# Reading a minibinder interface, one side chain at a time

The surface this binder covers is a patchwork of strands, helices and loops, with a glycine-rich loop, an acidic loop and scattered nonpolar and basic side chains. It belongs to a Bacillales target identified simply as cytoplasmic protein.

Target sequence: MTIYIAFLRGINVGGHNKIKMAELKQMFEKMGFKRVKTYIQSGNVLFESDEKEQFIHEHIEHEIKAVFGFAISVVLRTFSELERITEECPFSKEAIMAAEASSEGESLYVALLLEVPSQEKIERLSAFRTEYEDFQVEGREVYLLLRKSIRNSKLAINVQKLGVPVTIRNWKTMNKLTALAKEIEA

Starting minibinder, 94 residues: MKFKLEYEEEESDEGEAYAAFYVILDEEYAKPDDEFDDLSVIFYLPENFDVKKMAKELEEKINGKDLTEDEVKSILKESIKKYGVTEYESMNLD

Computed backbone of the complex, before any changes:
Amino acid sequence: MTIYIAFLRGINVGGHNKIKMAELKQMFEKMGFKRVKTYIQSGNVLFESDEKEQFIHEHIEHEIKAVFGFAISVVLRTFSELERITEECPFSKEAIMAAEASSEGESLYVALLLEVPSQEKIERLSAFRTEYEDFQVEGREVYLLLRKSIRNSKLAINVQKLGVPVTIRNWKTMNKLTALAKEIEA
Amino acid sequence: MKFKLEYEEEESDEGEAYAAFYVILDEEYAKPDDEFDDLSVIFYLPENFDVKKMAKELEEKINGKDLTEDEVKSILKESIKKYGVTEYESMNLD
């Protein structure tokens, strides 16, 4: 049994793709997933399964379309991957604290990519580094450190243009999901 | 019941910034029979909107307080009005 987190992209925003968390939980349970738990309406679902990750991913996307009537991109991570993401942030504590002190909003974000981005695309992203916006790539994760705000962030916009499916979550959400997944394992 | 405020500041697929505010049950204090459908309010961010200020005020009114569902809904609705949020999407707020 592996603990997974499914991250749904772009639900419950912009008047489109409305999904109630109770209905989403029921869908996962009916698919045969165990220990299903949702966290906030941005679409984070924790569950246990013995199935292969690629099958889980394809089946969830298929079932969302069948049940709710629209297509949603889904990113999966295991609990082990989530632990690594939250424990091995490449930004120093000093850099994070400085950004938090100056930011009008959330300062640290994680872009969760379906696939490892090419080195060429990572290099193109470097053009959007400034004294206020920085990033670091670790495997399928792009960590964003924003000293002002995500609003009008050219870095954040261009992470969405890396040519692979991507879902962005703030640091607080990532840590909460890691803690919830740890409770399921225990 | 005790609740927690959670919030996100994110970008849509089209690159438009939005805030999402959620009220969830505080699981540290939840009894086995407590039932609550998470509340949400989601809106595109006007220029110069102070998300941290709105979040902090909501946290002060909600976190650690023993509230009814109606009370926490009222707190969220009053904050939306105070901050001039006129176009928003919500779940379970009614």

Every structure and every effect on binding here is computed rather than measured. Each round makes one replacement in the binder and compares the result with the reference, the best design so far.

## Round 1: E89M

Q: Binder E89, on strand 4, rests against target V13 and G14 and hydrogen-bonds to the backbone of G14 and G15. Does E89M reduce predicted binding?

A: Yes, sharply. The variant cannot be placed on the target with confidence. Methionine lacks the carboxylate that probably anchors this glycine-rich loop.

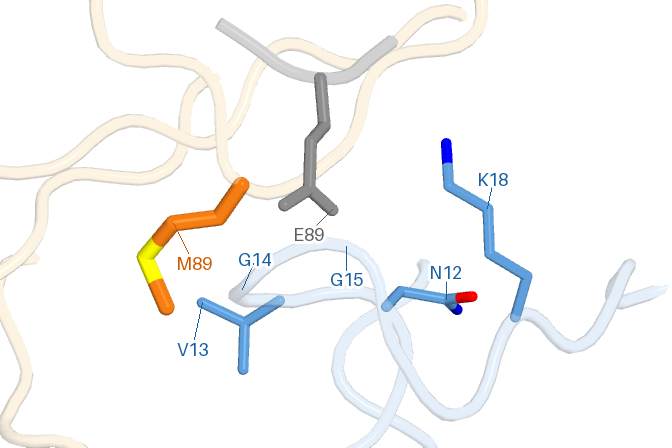
E89M, laid onto the reference pose near target V13, G14 and G15, with the old side chain gray, the new one orange and target residues blue. Dashes in these pictures mark polar contacts in a single prediction; a bond that most other predictions lack is treated as absent in the text.

## Round 2: K52Q

Q: Binder K52, on helix 1, hydrogen-bonds to the target backbone at E100 and S103 and lies against E104 and G105. Is K52Q a help, a hindrance or neither?

A: Neither, really, in the prediction, so the reference stands. Glutamine only grazes E104 and G105, suggesting that lysine's contacts are dispensable.

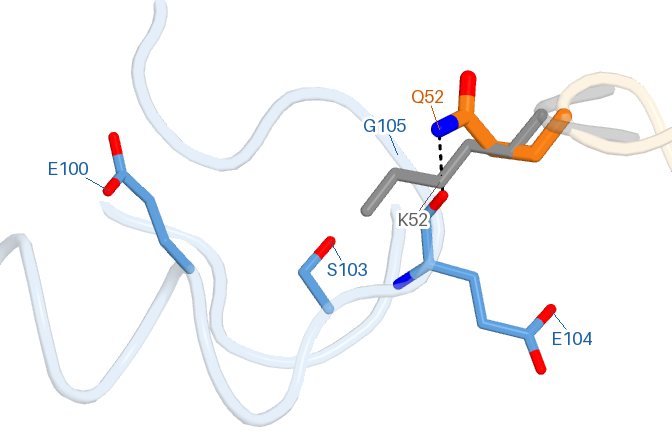
K52Q beside target E100, S103, E104 and G105.

## Round 3: Y22L

Q: On strand 2, binder Y22 sits against target I40 and Q41 and hydrogen-bonds to the backbone of S42. Is Y22L expected to enhance or reduce affinity?

A: It is expected to reduce it greatly, and no reliable complex emerges. Leucine is shorter and has no hydroxyl, so it probably loses both the ring's fit and the hydrogen bond.

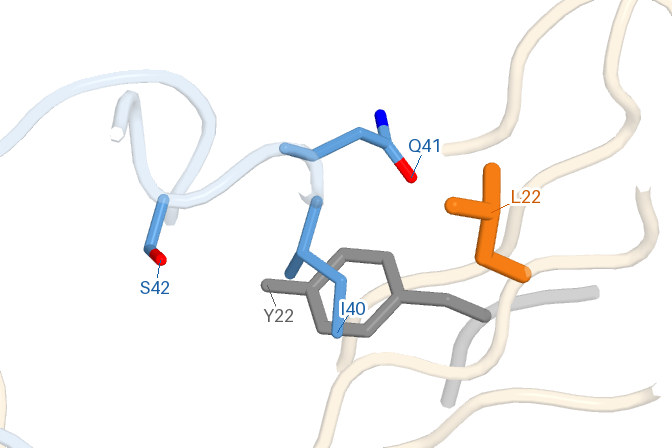
Y22L with target I40, Q41 and S42.

## Round 4: I42V

Q: Binder I42, on strand 3, touches target N12. What's the verdict on I42V?

A: Neutral: modelled binding is about unchanged, and isoleucine stays. The smaller valine just brushes target N12 and V13, so the missing carbon seems to contribute little.

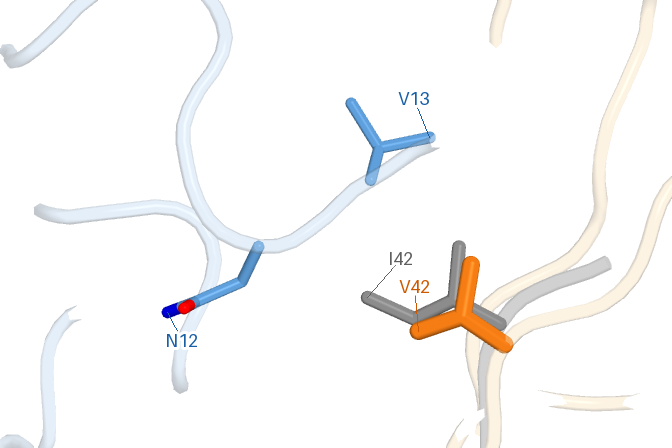
I42V near target N12 and V13.

## Round 5: K52D

Q: Binder K52 reaches toward target E100 and the loop from S103 to G105. Does K52D compromise predicted binding?

A: Yes, it does, and the binder's placement becomes uncertain. Since neutral glutamine is tolerated, a likely cause is repulsion between aspartate and target E100 and E104.

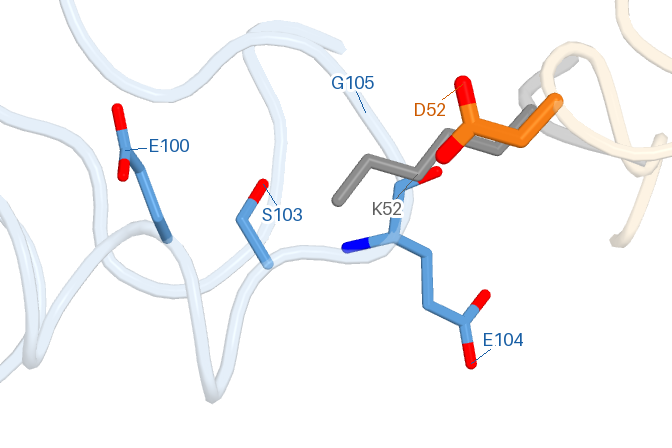
K52D with target E100, S103, E104 and G105.

## Round 6: E47S

Q: Binder E47, in a loop, makes only glancing contact with target N152. Does E47S reduce computed binding?

A: Yes, it reduces it, leaving no dependable pose. So faint an original contact does not explain the loss.

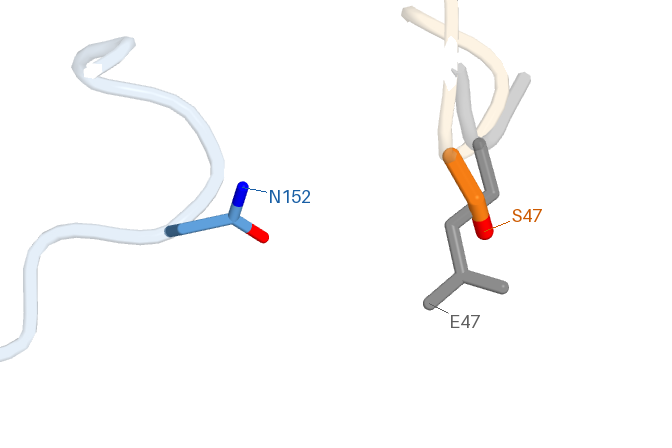
E47S beside target N152.

## Round 7: E89V

Q: Binder E89 meets target V13 and bonds to the backbone of G14 and G15. Is E89V a help, a hindrance or neither?

A: A predicted hindrance. Valine still touches V13 and G14 but makes neither hydrogen bond. Together with methionine, it suggests that nonpolar contact cannot substitute for those bonds.

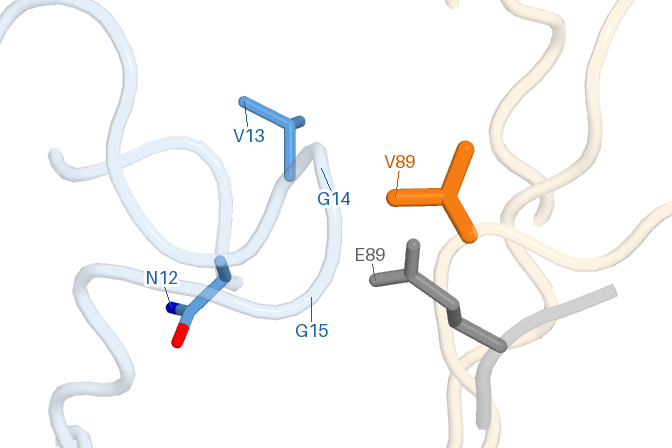
E89V near target V13, G14 and G15, with the old binder laid onto the new pose.

## Round 8: D38Y

Q: Binder loop residue D38 hydrogen-bonds through its backbone to target Q41. Should we expect D38Y to raise or lower affinity?

A: Expect a large drop, with no trustworthy pose to inspect. Tyrosine could in principle make the same backbone bond, so its bulk may crowd the interface or reshape the loop.

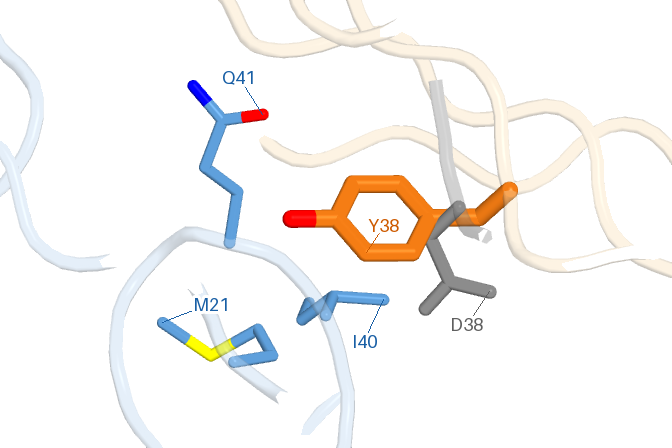
D38Y among target M21, I40 and Q41.

## Round 9: E11I

Q: Binder E11, on strand 1, lies against target I150 and A156. What's the verdict on E11I?

A: Very favourable: predicted binding improves greatly, and this variant becomes the reference. Isoleucine touches the same residues, but probably suits this nonpolar patch better because it avoids the cost of stripping water from a charge.

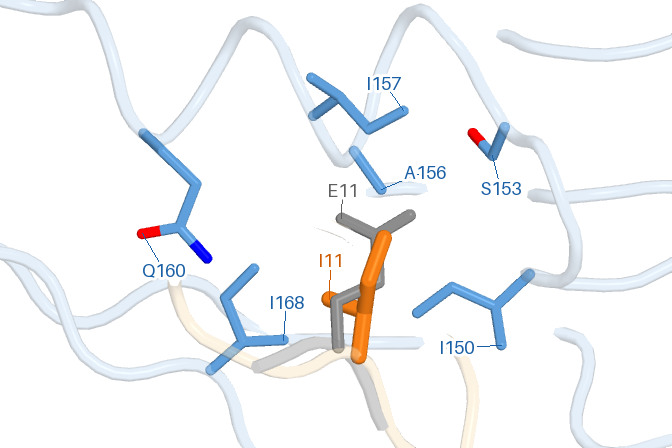
E11I with target I150, A156, I157 and I168.

## Round 10: E10Y

Q: Next along the strand, binder E10 contacts target R169 and hydrogen-bonds to the backbone of N170. Does E10Y compromise modelled binding?

A: No, it is intact, though no better, so E10 remains. Tyrosine trades those contacts for target V13, while binder E9 loses its salt bridge to target R151 and binder E6 regains one to K172. The changes may roughly cancel.

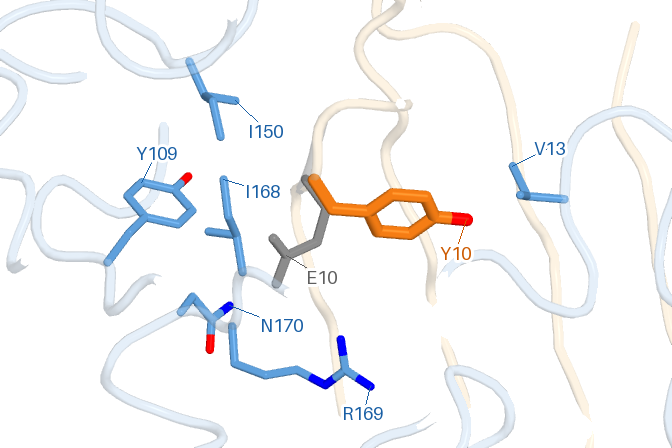
E10Y with target V13, R169 and N170.

## Round 11: K52E

Q: Binder K52 now bonds to the target backbone at S103 and G105 and leans on E104. Does K52E reduce predicted binding?

A: Yes, it does. Glutamate scarcely reaches G105. Both acids fare worse while glutamine holds, which points to charge repulsion from this acidic loop.

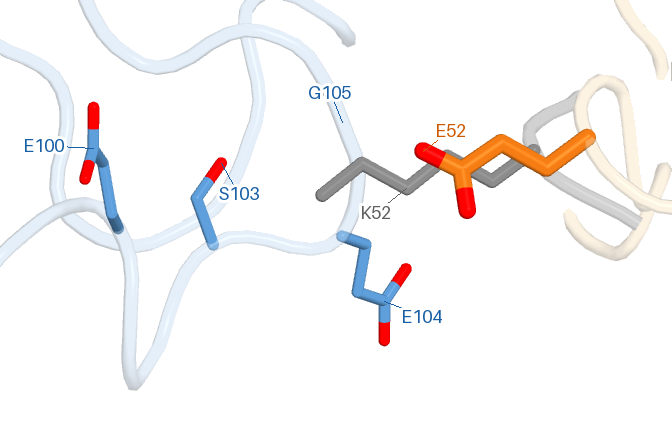
K52E near target S103, E104 and G105.

## Round 12: E9D

Q: Binder E9, on strand 1, forms a salt bridge with target R151 and bonds through its backbone to Y109. Does E9D help, hinder or do neither?

A: Neither, as computed, and it is not kept. The shorter aspartate gives up R151 but touches target I150 and hydrogen-bonds to Y109 and the backbone of E106, apparently an even exchange.

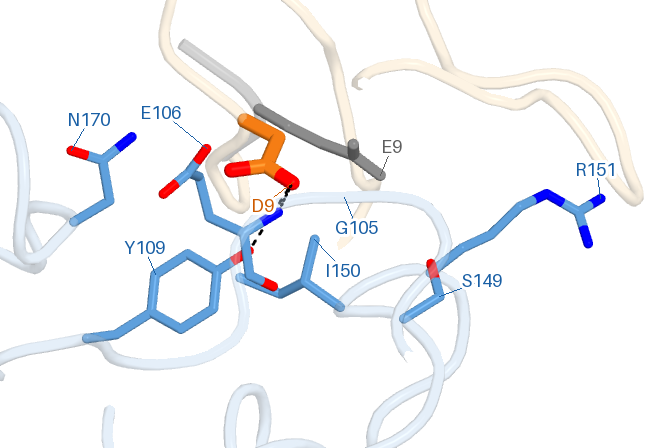
E9D among target E106, Y109, I150 and R151.

## Round 13: E8F

Q: Binder E8, also on strand 1, touches target I40 and hydrogen-bonds to S42 and T173. Is E8F expected to enhance or reduce affinity?

A: It is expected to enhance it, and joins E11I in the reference. Phenylalanine loses those hydrogen bonds but settles against target I40, N170 and K172. A flat ring plausibly fills this space better than a flexible acid.

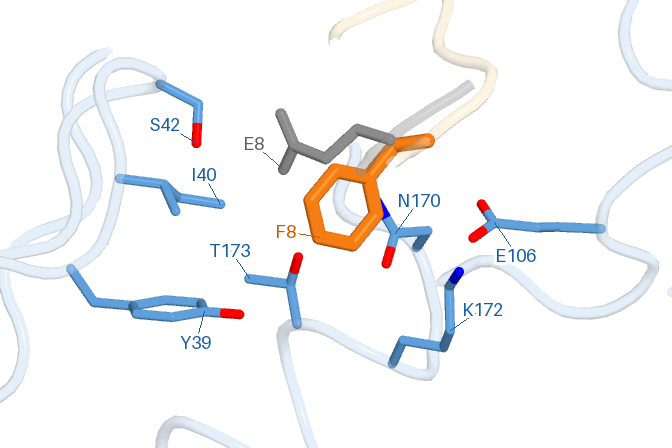
E8F with target I40, S42, N170, K172 and T173.

## Round 14: F8H

Q: Binder F8 nestles among target I40, N170 and K172. What's the verdict on F8H?

A: Neutral, with predicted binding much the same, so phenylalanine stays. Histidine keeps the K172 contact and hydrogen-bonds to target N170 and T173, perhaps making up for the loss of I40. Either ring appears to fit.

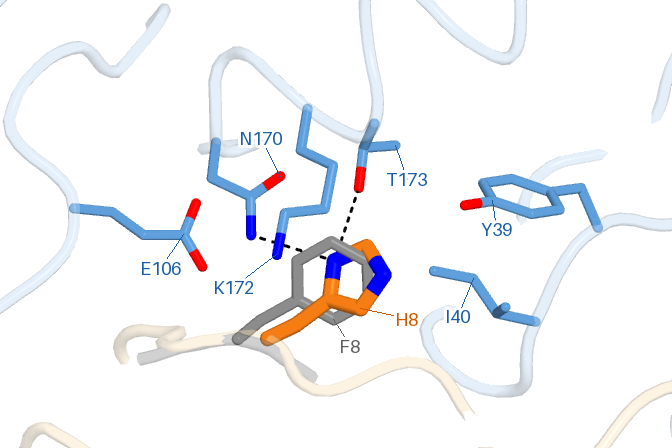
F8H with target I40, N170, K172 and T173.

## Round 15: E9F

Q: Binder E9 still pairs with target R151, its backbone bonded to Y109. Does E9F compromise computed binding?

A: No, it holds level, and the reference is unchanged. Phenylalanine lies against target E104 and G105, while its backbone bonds to E106 and Y109. As with aspartate, the salt bridge looks replaceable.

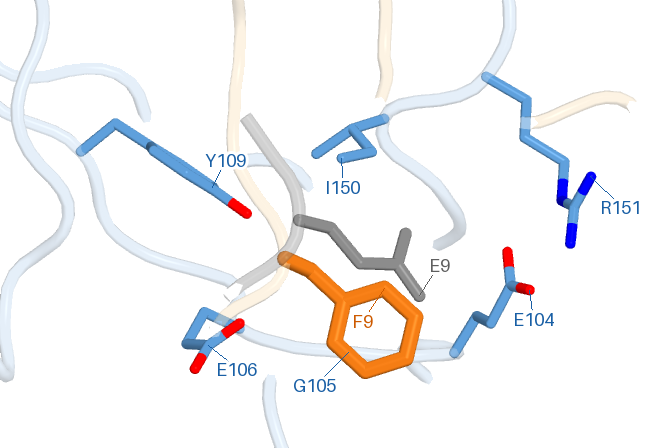
E9F near target E104, G105, E106, Y109 and R151.

## Round 16: Y7L

Q: Binder Y7, on strand 1, hydrogen-bonds through its backbone to target K172. Does Y7L reduce predicted binding?

A: No, it increases it, and the replacement is carried forward. Leucine keeps the same bond, so its own contacts do not explain the gain. The strand may sit better: binder E6 gains a salt bridge to K172 and the backbone of binder E9 bonds to target E106, although some polar contacts elsewhere disappear.

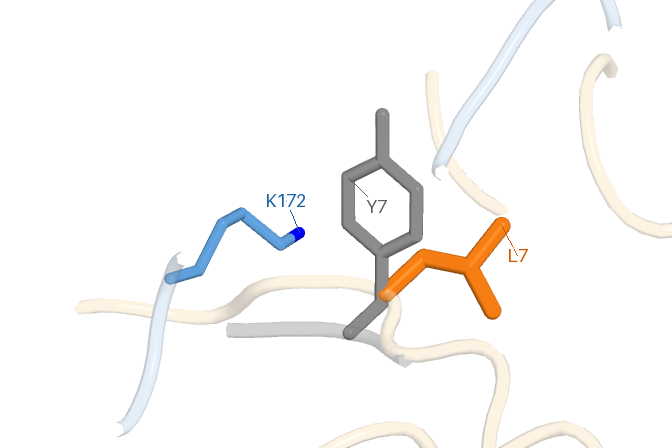
Y7L beside target K172.

## What this target wants

The best design overall combines Y7L, E8F and E11I, all on strand 1. It has a confidently modelled interface and is predicted to bind far better than the start.

Final sequence: MKFKLELFEEISDEGEAYAAFYVILDEEYAKPDDEFDDLSVIFYLPENFDVKKMAKELEEKINGKDLTEDEVKSILKESIKKYGVTEYESMNLD

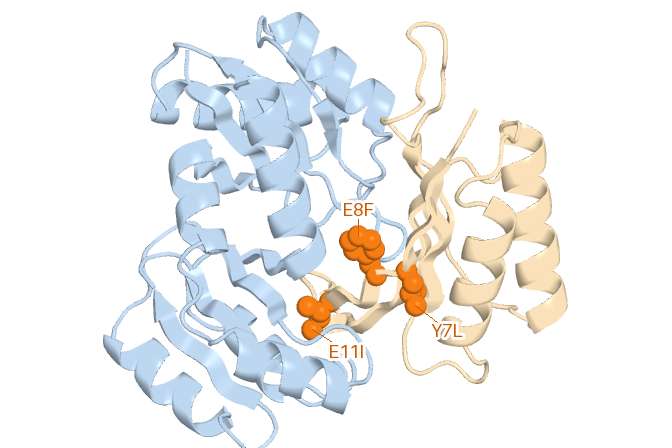
The whole final complex, with the target pale blue, the binder pale orange and the side chains changed by Y7L, E8F and E11I as orange spheres.

On the binder's first strand, the predictions favor a nonpolar side chain at position 11, where isoleucine ends up against target I150, A156, I157 and I168. They also favor a ring at position 8, phenylalanine or histidine, beside target N170 and K172, and leucine over tyrosine at position 7. Binder positions 9, 10 and 42 tolerate the replacements tried.

Elsewhere, they favor keeping binder E89 for the backbone of the target's glycine-rich loop, and binder Y22 against target I40 and Q41. The choices to avoid in the binder are nonpolar residues at 89, leucine at 22, bulky tyrosine in place of D38, serine in place of E47, and a negative charge at 52, where lysine or glutamine better suits the target's acidic loop.